# Fitting a minibinder to a helical face of an EthD domain

The site on this EthD domain-containing protein mixes two kinds of chemistry. Exposed valine, leucine and isoleucine side chains lie along a helical surface, right among arginine, lysine and glutamate. A binder has to cover greasy surface while accommodating charges that are already comfortable in water.

The target sequence is: MLAFCAYYEGQVKGSEAEFDAYIQEVHLPLVAKYPKLQQLRFLKGMTREGLPPKFYLTFELFFKDWDDFEVAKISAERQLAVEDALKLEAMFDGKIHHVVYEMQDIPVAE

The starting design, an 89-residue minibinder, is: SSESESLIAAMKAAGKMYEYAKEKGRGEEFLERIRSQAESKSADELRKMLYSVLREAEKEFGVSKEELEDSEDSPEGFLSVYDALSDFR

Predicted complex (target, then binder):
Amino acid sequence: MLAFCAYYEGQVKGSEAEFDAYIQEVHLPLVAKYPKLQQLRFLKGMTREGLPPKFYLTFELFFKDWDDFEVAKISAERQLAVEDALKLEAMFDGKIHHVVYEMQDIPVAE
Amino acid sequence: SSESESLIAAMKAAGKMYEYAKEKGRGEEFLERIRSQAESKSADELRKMLYSVLREAEKEFGVSKEELEDSEDSPEGFLSVYDALSDFR
């Protein structure tokens, strides 16, 4: 299984509440329509030990394999999400990093 | 924003040209031309750069501006251009 992750490093230019609502209610619903997508996860960075998170937020897309990832990568659904992302990025002062991971589940102790 | 919409329009036009380049076996050459010029540019600078690349490609691939405008939208072409602009790996 593959995990395609986007990491938002920086800060929101305006209202964090408005940005967070927009990404969850407008942007990510477009991403959720990607063909072959197994799961979509939103991760909000939290303060820990009095320190701000390194990433404001992360979202993760899960695909069965590289073939399914490529179907999503070239899809009309992704085109609409990218067009929205260009507008969304105008609200964010920072960088967006992308990584694809090979994913393996490790059994945990009972 | 109108700046984001203008960049999107340029990217769509470049995506259509990419399909012509691919038909001539020069798709990757076209994308590399974009990628090599994308670093540290604003949306407006990227838009201007894309139209400059398109003017050269019109001559090189024998595609008029009108022919390109009448071409079918290409999600693959648009996304290949976006990935080249963003150094997407």

Every structure and outcome here is a computed view of the interface, not a laboratory measurement. A script chooses the substitutions, and each variant is compared with its parent, the best design so far.

## The paired faces of helices 1 and 5

The first variant changes binder Glu5 to Leu and Tyr82 to Trp. Glu5, on helix 1, only grazes target Lys87, while Tyr82, on helix 5, rests against target Val82 and Leu86. With these substitutions, predicted binding drops. Leu5 makes no lasting contact, and Trp82 keeps the tyrosine's partners. The larger ring may fit less well, but the contacts do not explain the loss.

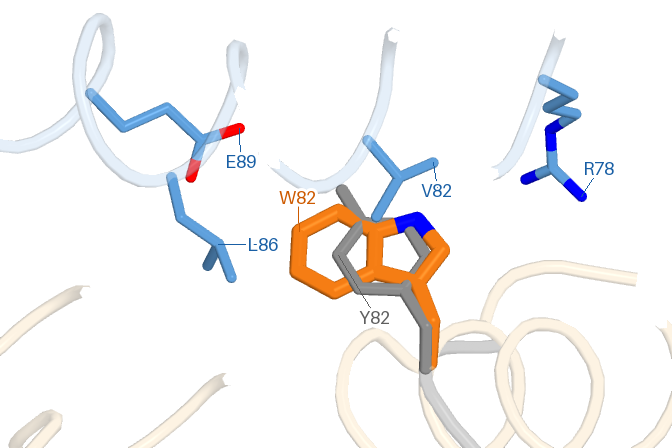
Binder Tyr82 to Trp, with the old side chain in gray, the new one in orange, and target Arg78, Val82, Leu86 and Glu89 in blue. Here and below, any dashes link polar atoms that lie close in one sampled model; some don't hold up in repeat predictions, and the text doesn't count them.

Next come Ile8 to Arg and Asp83 to Tyr. Binder Ile8 lies against target Glu83 and Leu86, and binder Asp83 forms a salt bridge with target Arg78. Once both are changed, the modelled interaction is severely undermined, and the binder has no reliable placement. Putting a charge beside a leucine while removing a charge pair could harm both helices' contacts.

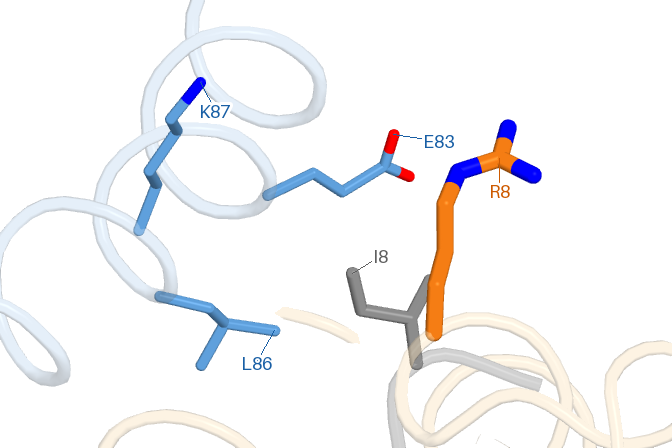
Binder Ile8 to Arg, near target Glu83, Leu86 and Lys87.

Pro75 to Ala and Leu79 to Gln both alter helix 5. The proline touches target Ala76, and the leucine nestles among target Ile74, Arg78, Gln79 and Val82. In silico, the pair should lower affinity. Ala75 only brushes target Gln79, while binder Gln79 loses target Val82 and hydrogen bonds to the backbone of target Ser75. Binder Asp83 also gains a salt bridge with target Lys73, but these polar gains apparently do not repay the lost packing.

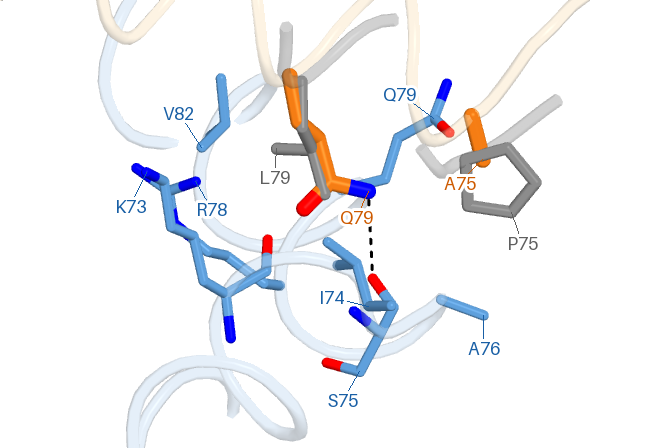
Binder Leu79 to Gln and Pro75 to Ala, with target Ile74, Ser75, Ala76, Gln79 and Val82.

Another variant combines Lys12 to Arg with Gly27 to Ala. Binder Lys12 pairs with target Glu83, whereas Gly27, on helix 2, has no stable partner on the target. The computed interface is plausibly as stable as before, and the parent stays. Arg12 keeps the salt bridge and Ala27 remains uninvolved, suggesting that either positive side chain can serve at position 12.

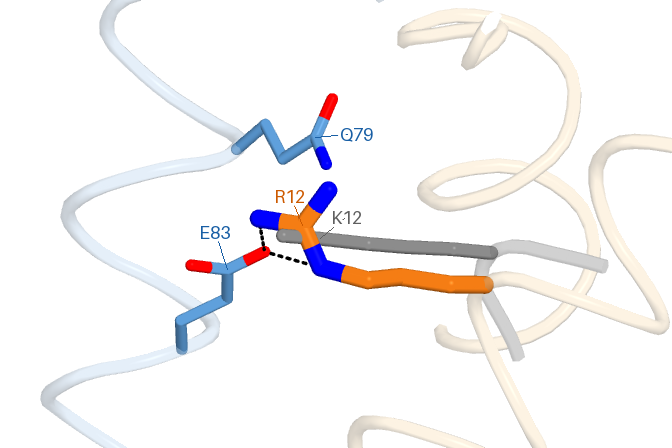
Binder Lys12 to Arg, beside target Gln79 and Glu83.

Ile8 to Gln arrives with Phe78 to Ile. Ile8 meets target Glu83 and Leu86 from helix 1, and Phe78 covers target Gln79, Val82 and Glu83 from helix 5. Predicted affinity is much lower than the parent's, with no dependable bound arrangement. One substitution adds polarity and the other removes a broad ring, so either might disrupt the nonpolar contact.

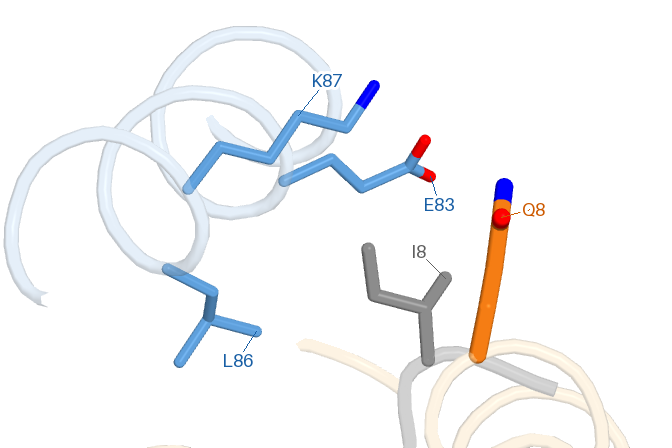
Binder Ile8 to Gln, laid onto the parent's pose, with target Glu83, Leu86 and Lys87.

## Around target Val82 and Leu86

Lys12 to Tyr and Tyr82 to Asp change the binder's partner for target Glu83 and its ring over target Val82 and Leu86. The binder is now expected to grip far more loosely than the parent, and its position becomes uncertain. Likely costs are that tyrosine cannot form the salt bridge and that aspartate is hard to strip of water beside nonpolar residues.

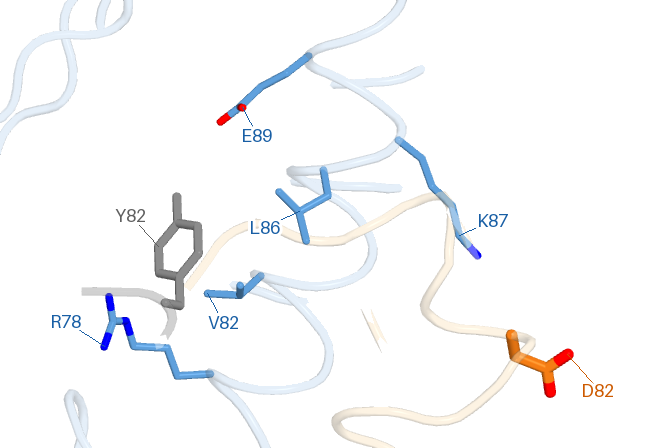
Binder Tyr82 to Asp, laid onto the parent's pose, near target Val82, Leu86 and Glu89.

The next variant makes Leu79 to Asp and Tyr82 to Leu. Both original residues touch target Val82, with Leu79 also reaching target Ile74, Arg78 and Gln79, and Tyr82 reaching target Leu86. Modelled binding drops sharply, and no clear complex emerges. A short carboxylate may be a poor replacement for leucine, and leucine may fail to cover what the ring covers.

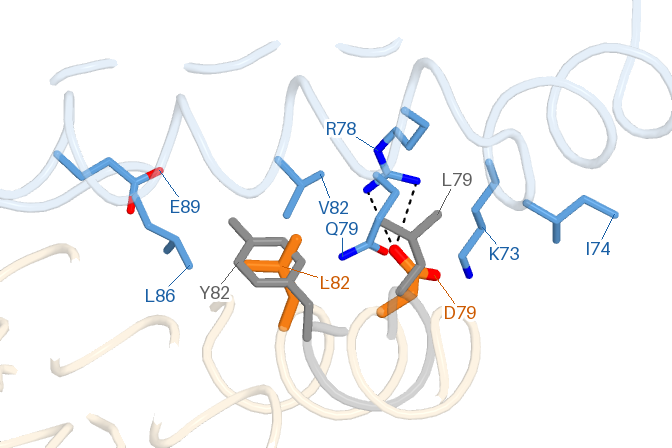
Binder Leu79 to Asp and Tyr82 to Leu, with target Ile74, Arg78, Val82 and Leu86.

The same neighbors of target Val82 change again, now Leu79 to Glu and Tyr82 to His. The predicted interaction is preserved at about the parent's level, and the variant is not carried forward. Glu79 forms salt bridges with target Lys73 and Arg78, while His82 keeps target Val82 but loses Leu86. Binder Ile8 and Pro75 pick up target Lys87 and Ser75, respectively, but binder Asp83 loses target Arg78 and binder Phe88 loses target Phe4. The gains and losses seem to cancel, with glutamate's reach perhaps letting it take over the charge pairing.

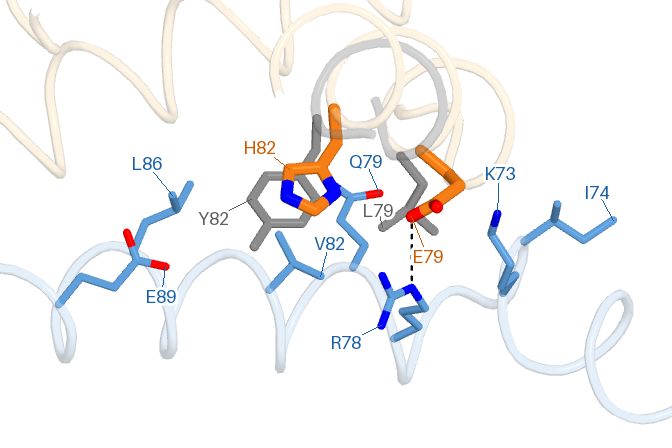
Binder Leu79 to Glu and Tyr82 to His, with target Lys73, Arg78, Val82 and Leu86.

Glu5 to Ile is then paired with Tyr82 to Leu. Glu5 skims target Lys87, and Tyr82 covers target Val82 and Leu86. By computation, this should lower affinity greatly, and the binder cannot be placed with certainty. Since Glu5 makes so little contact, suspicion falls on the missing ring, although neither substitution is tested alone.

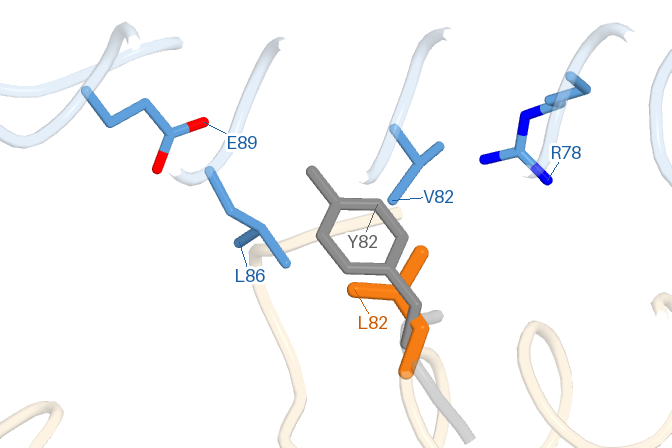
Binder Tyr82 to Leu, near target Arg78, Val82, Leu86 and Glu89.

## The terminal loop and the helical framework

Lys12 to Pro comes with Phe88 to Ala. Lys12 bridges to target Glu83, and Phe88, in the binder's terminal loop, leans on the target's strand residues Phe4 and His98. The modelled interface is plausibly far less stable, with no trustworthy geometry. Proline removes the charge and may distort helix 1, while alanine offers little of phenylalanine's surface.

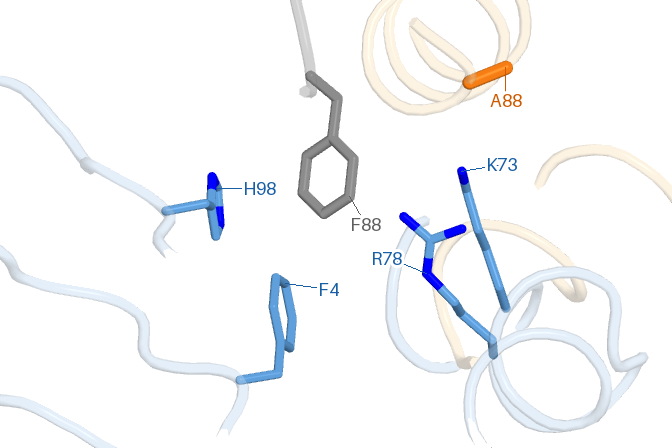
Binder Phe88 to Ala, laid onto the parent's pose, with target Phe4 and His98.

On helix 5, Pro75 to Gly and Phe78 to Val replace the residue against target Ala76 and the ring across target Gln79, Val82 and Glu83. Computed affinity is far below the parent's, and the binding mode is unresolved. Both side chains shrink, probably leaving gaps, and glycine may also loosen the helix.

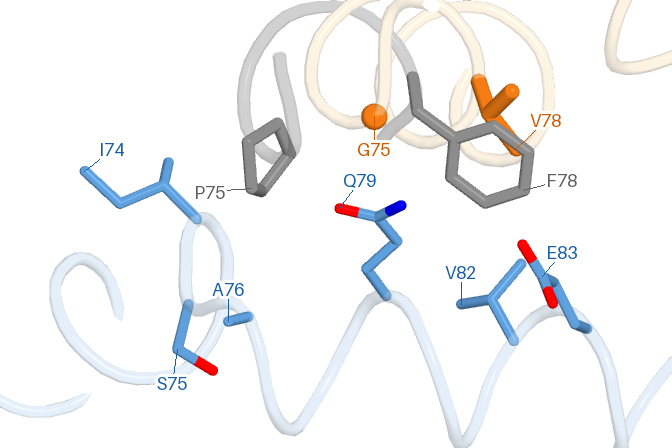
Binder Phe78 to Val and Pro75 to Gly, with target Ala76, Gln79, Val82 and Glu83.

Ile8 to Pro and Leu79 to Tyr follow. Ile8 contacts target Glu83 and Leu86, and Leu79 sits amid target Ile74, Arg78, Gln79 and Val82. This binder is predicted to hold on much more loosely, without settling into a convincing position. Proline inside helix 1 could be enough to explain that, so the variant says little about tyrosine.

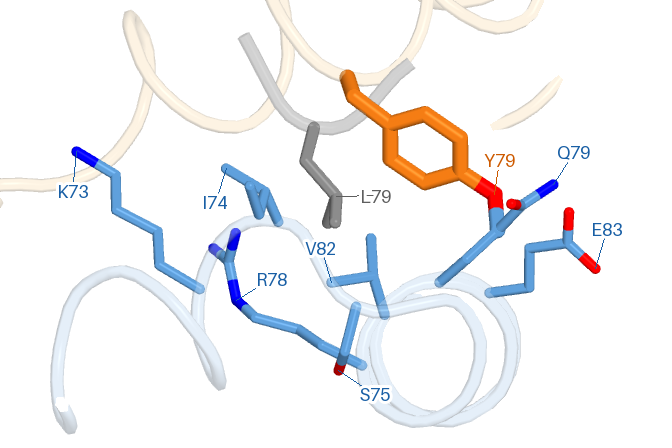
Binder Leu79 to Tyr, among target Ile74, Arg78, Gln79 and Val82.

## Around target Lys73 and Arg78

Lys12 to Tyr and Asp83 to Ile replace the binder's salt-bridge partners for target Glu83 and Arg78, respectively. Predicted binding falls steeply, leaving no well-defined complex. Neither new side chain is charged, so the loss of charge pairing is a likely cause.

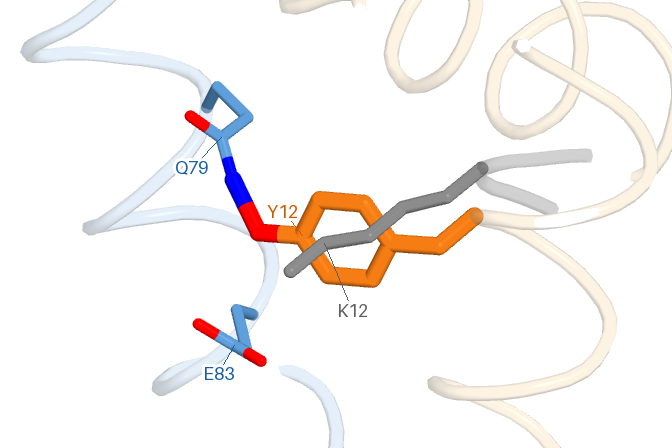
Binder Lys12 to Tyr, beside target Gln79 and Glu83.

Still working from the starting design, the next variant makes Ala13 to Leu and Asp83 to Glu. Ala13, on helix 1, has no persistent target contact, and Asp83 pairs with target Arg78. Once both are made, the computed interaction is greatly strengthened, and this variant becomes the parent. Binder Glu83 keeps the salt bridge, Leu13 stays out of contact, and binder Phe88 loses target Phe4. These contacts do not explain the gain. Leucine might steady the binder's fold, or glutamate might improve the bridge's geometry.

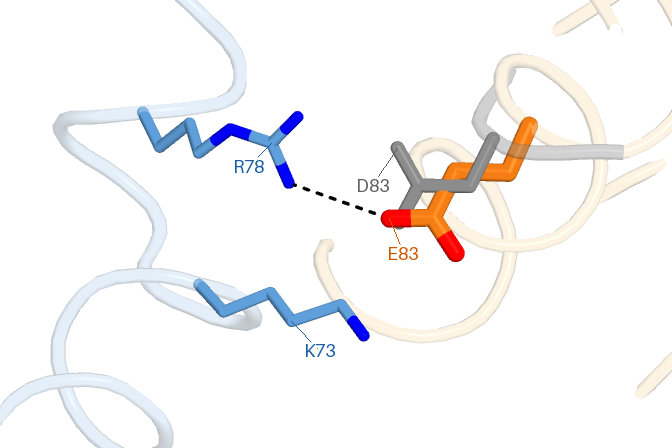
Binder Asp83 to Glu, with target Lys73 and Arg78.

In this parent, Leu79 to Thr is combined with binder Glu83 to Tyr. The leucine lies among target Ile74, Arg78, Gln79 and Val82, and the glutamate pairs with that arginine. In silico, affinity should fall a long way. Thr79 touches only target Lys73, while Tyr83 lies against that lysine and hydrogen bonds to target Arg78. These contacts seem a poor exchange for broad packing and a salt bridge.

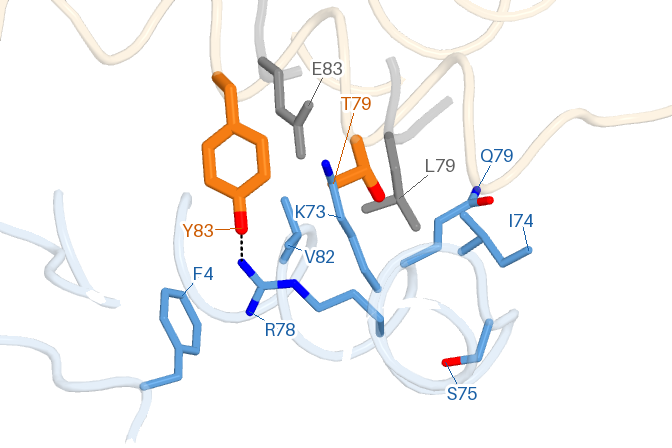
Binder Leu79 to Thr and Glu83 to Tyr, with target Lys73, Ile74, Arg78 and Val82.

Ala43 to Lys comes with Leu79 to Asn. Ala43, on helix 3, has no regular target contact, while Leu79 still meets target Ile74, Arg78, Gln79 and Val82. The predicted interface is plausibly more stable, and both substitutions are carried forward. Lys43 hydrogen bonds to the backbone of target Leu86. Asn79 bonds to the backbone of target Lys73 and Ser75 and rests against target Lys73 and Arg78. Its short amide may suit that stretch of backbone, though the gain could also come from the lysine.

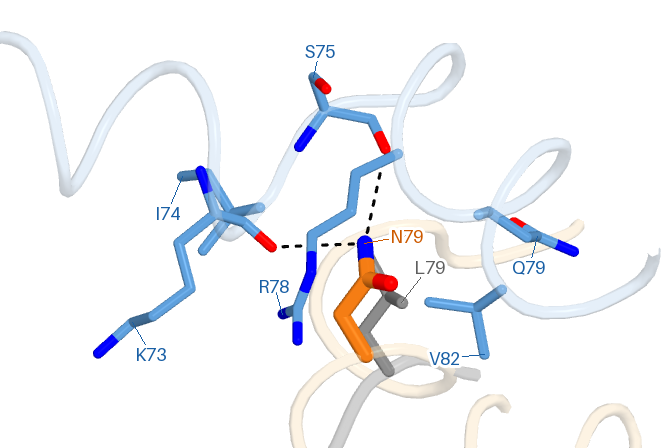
Binder Leu79 to Asn, with target Lys73, Ile74, Ser75 and Arg78.

Asn79 to Leu and binder Glu83 to Asp then restore the starting residues at those positions. Asn79 holds the backbone of target Lys73 and Ser75, and the glutamate bridges to target Arg78. Expected affinity is lower than the parent's. Leu79 recovers its old packing and Asp83 keeps the bridge, which points to the lost backbone hydrogen bonds as the likelier cost.

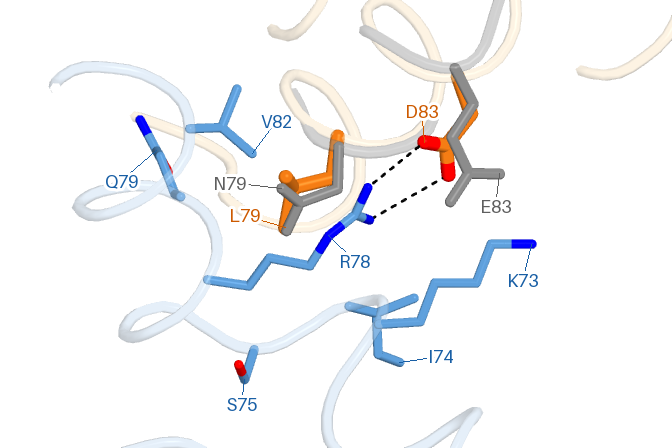
Binder Asn79 to Leu and Glu83 to Asp, with target Lys73, Ser75, Arg78 and Val82.

## The rim at target Leu86 and Lys87

Ser4 to Ala is combined with binder Glu83 to Asp. In the parent, Ser4 on helix 1 hydrogen bonds to the backbone of target Leu86 and touches target Lys87, while the glutamate pairs with target Arg78. The binder is predicted to grip more tightly, and both substitutions are kept. Ala4 sits against target Leu86 and Lys87, and Asp83 bridges to both target Lys73 and Arg78. Binder Lys43 trades its backbone hydrogen bond for packing against target Leu86 and a salt bridge with target Glu89. Added nonpolar contact and wider charge pairing may both contribute.

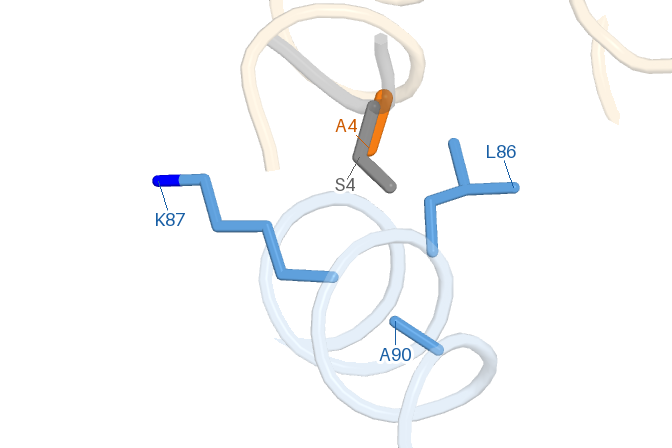
Binder Ser4 to Ala, beside target Leu86, Lys87 and Ala90.

## The whole interface

That variant is the best overall, with a confidently modelled interface and far better predicted binding than the start. It carries Ser4 to Ala, Ala13 to Leu, Ala43 to Lys and Leu79 to Asn, with position 83 back at aspartate.

Its sequence is: SSEAESLIAAMKLAGKMYEYAKEKGRGEEFLERIRSQAESKSKDELRKMLYSVLREAEKEFGVSKEELEDSEDSPEGFNSVYDALSDFR

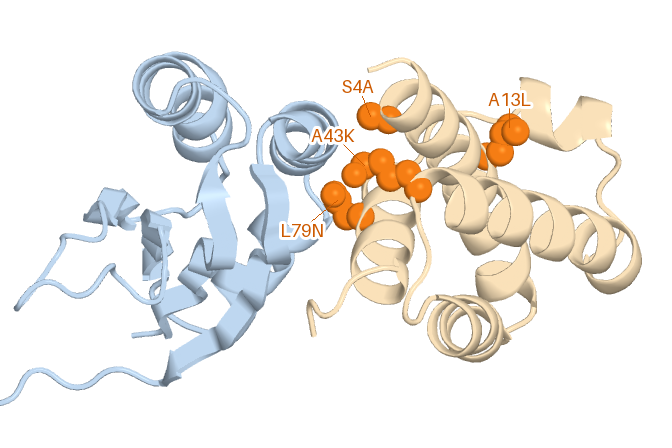
The whole final complex, with the target in pale blue, the binder in pale orange, and side chains that differ from the start as orange spheres.

The predictions favor a nonpolar center flanked by matched charges, although paired substitutions leave individual contributions uncertain. Binder Ile8 and Met11, joined by a small Ala4, cover target Leu86, while the rings of binder Phe78 and Tyr82 cover target Val82. At binder position 82, histidine is tolerated alongside Glu79, whereas the tryptophan variant fares worse and the leucine and aspartate variants far worse.

Around that center, the favored binder has a positive residue at 12 for target Glu83, lysine at 43 for target Glu89, and either acidic residue at 83 for target Arg78. Position 79 can offer leucine for packing or glutamate for salt bridges, but the best design uses asparagine to engage the target's backbone. Toward the edges, binder Pro75 meets target Ala76, Glu76 meets target Ile74, Asp87 pairs with target Lys95, and Phe88 rests on target Phe4 and His98.

The predictions argue against proline within helix 1, polar residues at binder position 8, smaller aliphatic side chains in place of the interface rings, and uncharged residues at binder positions 12 and 83.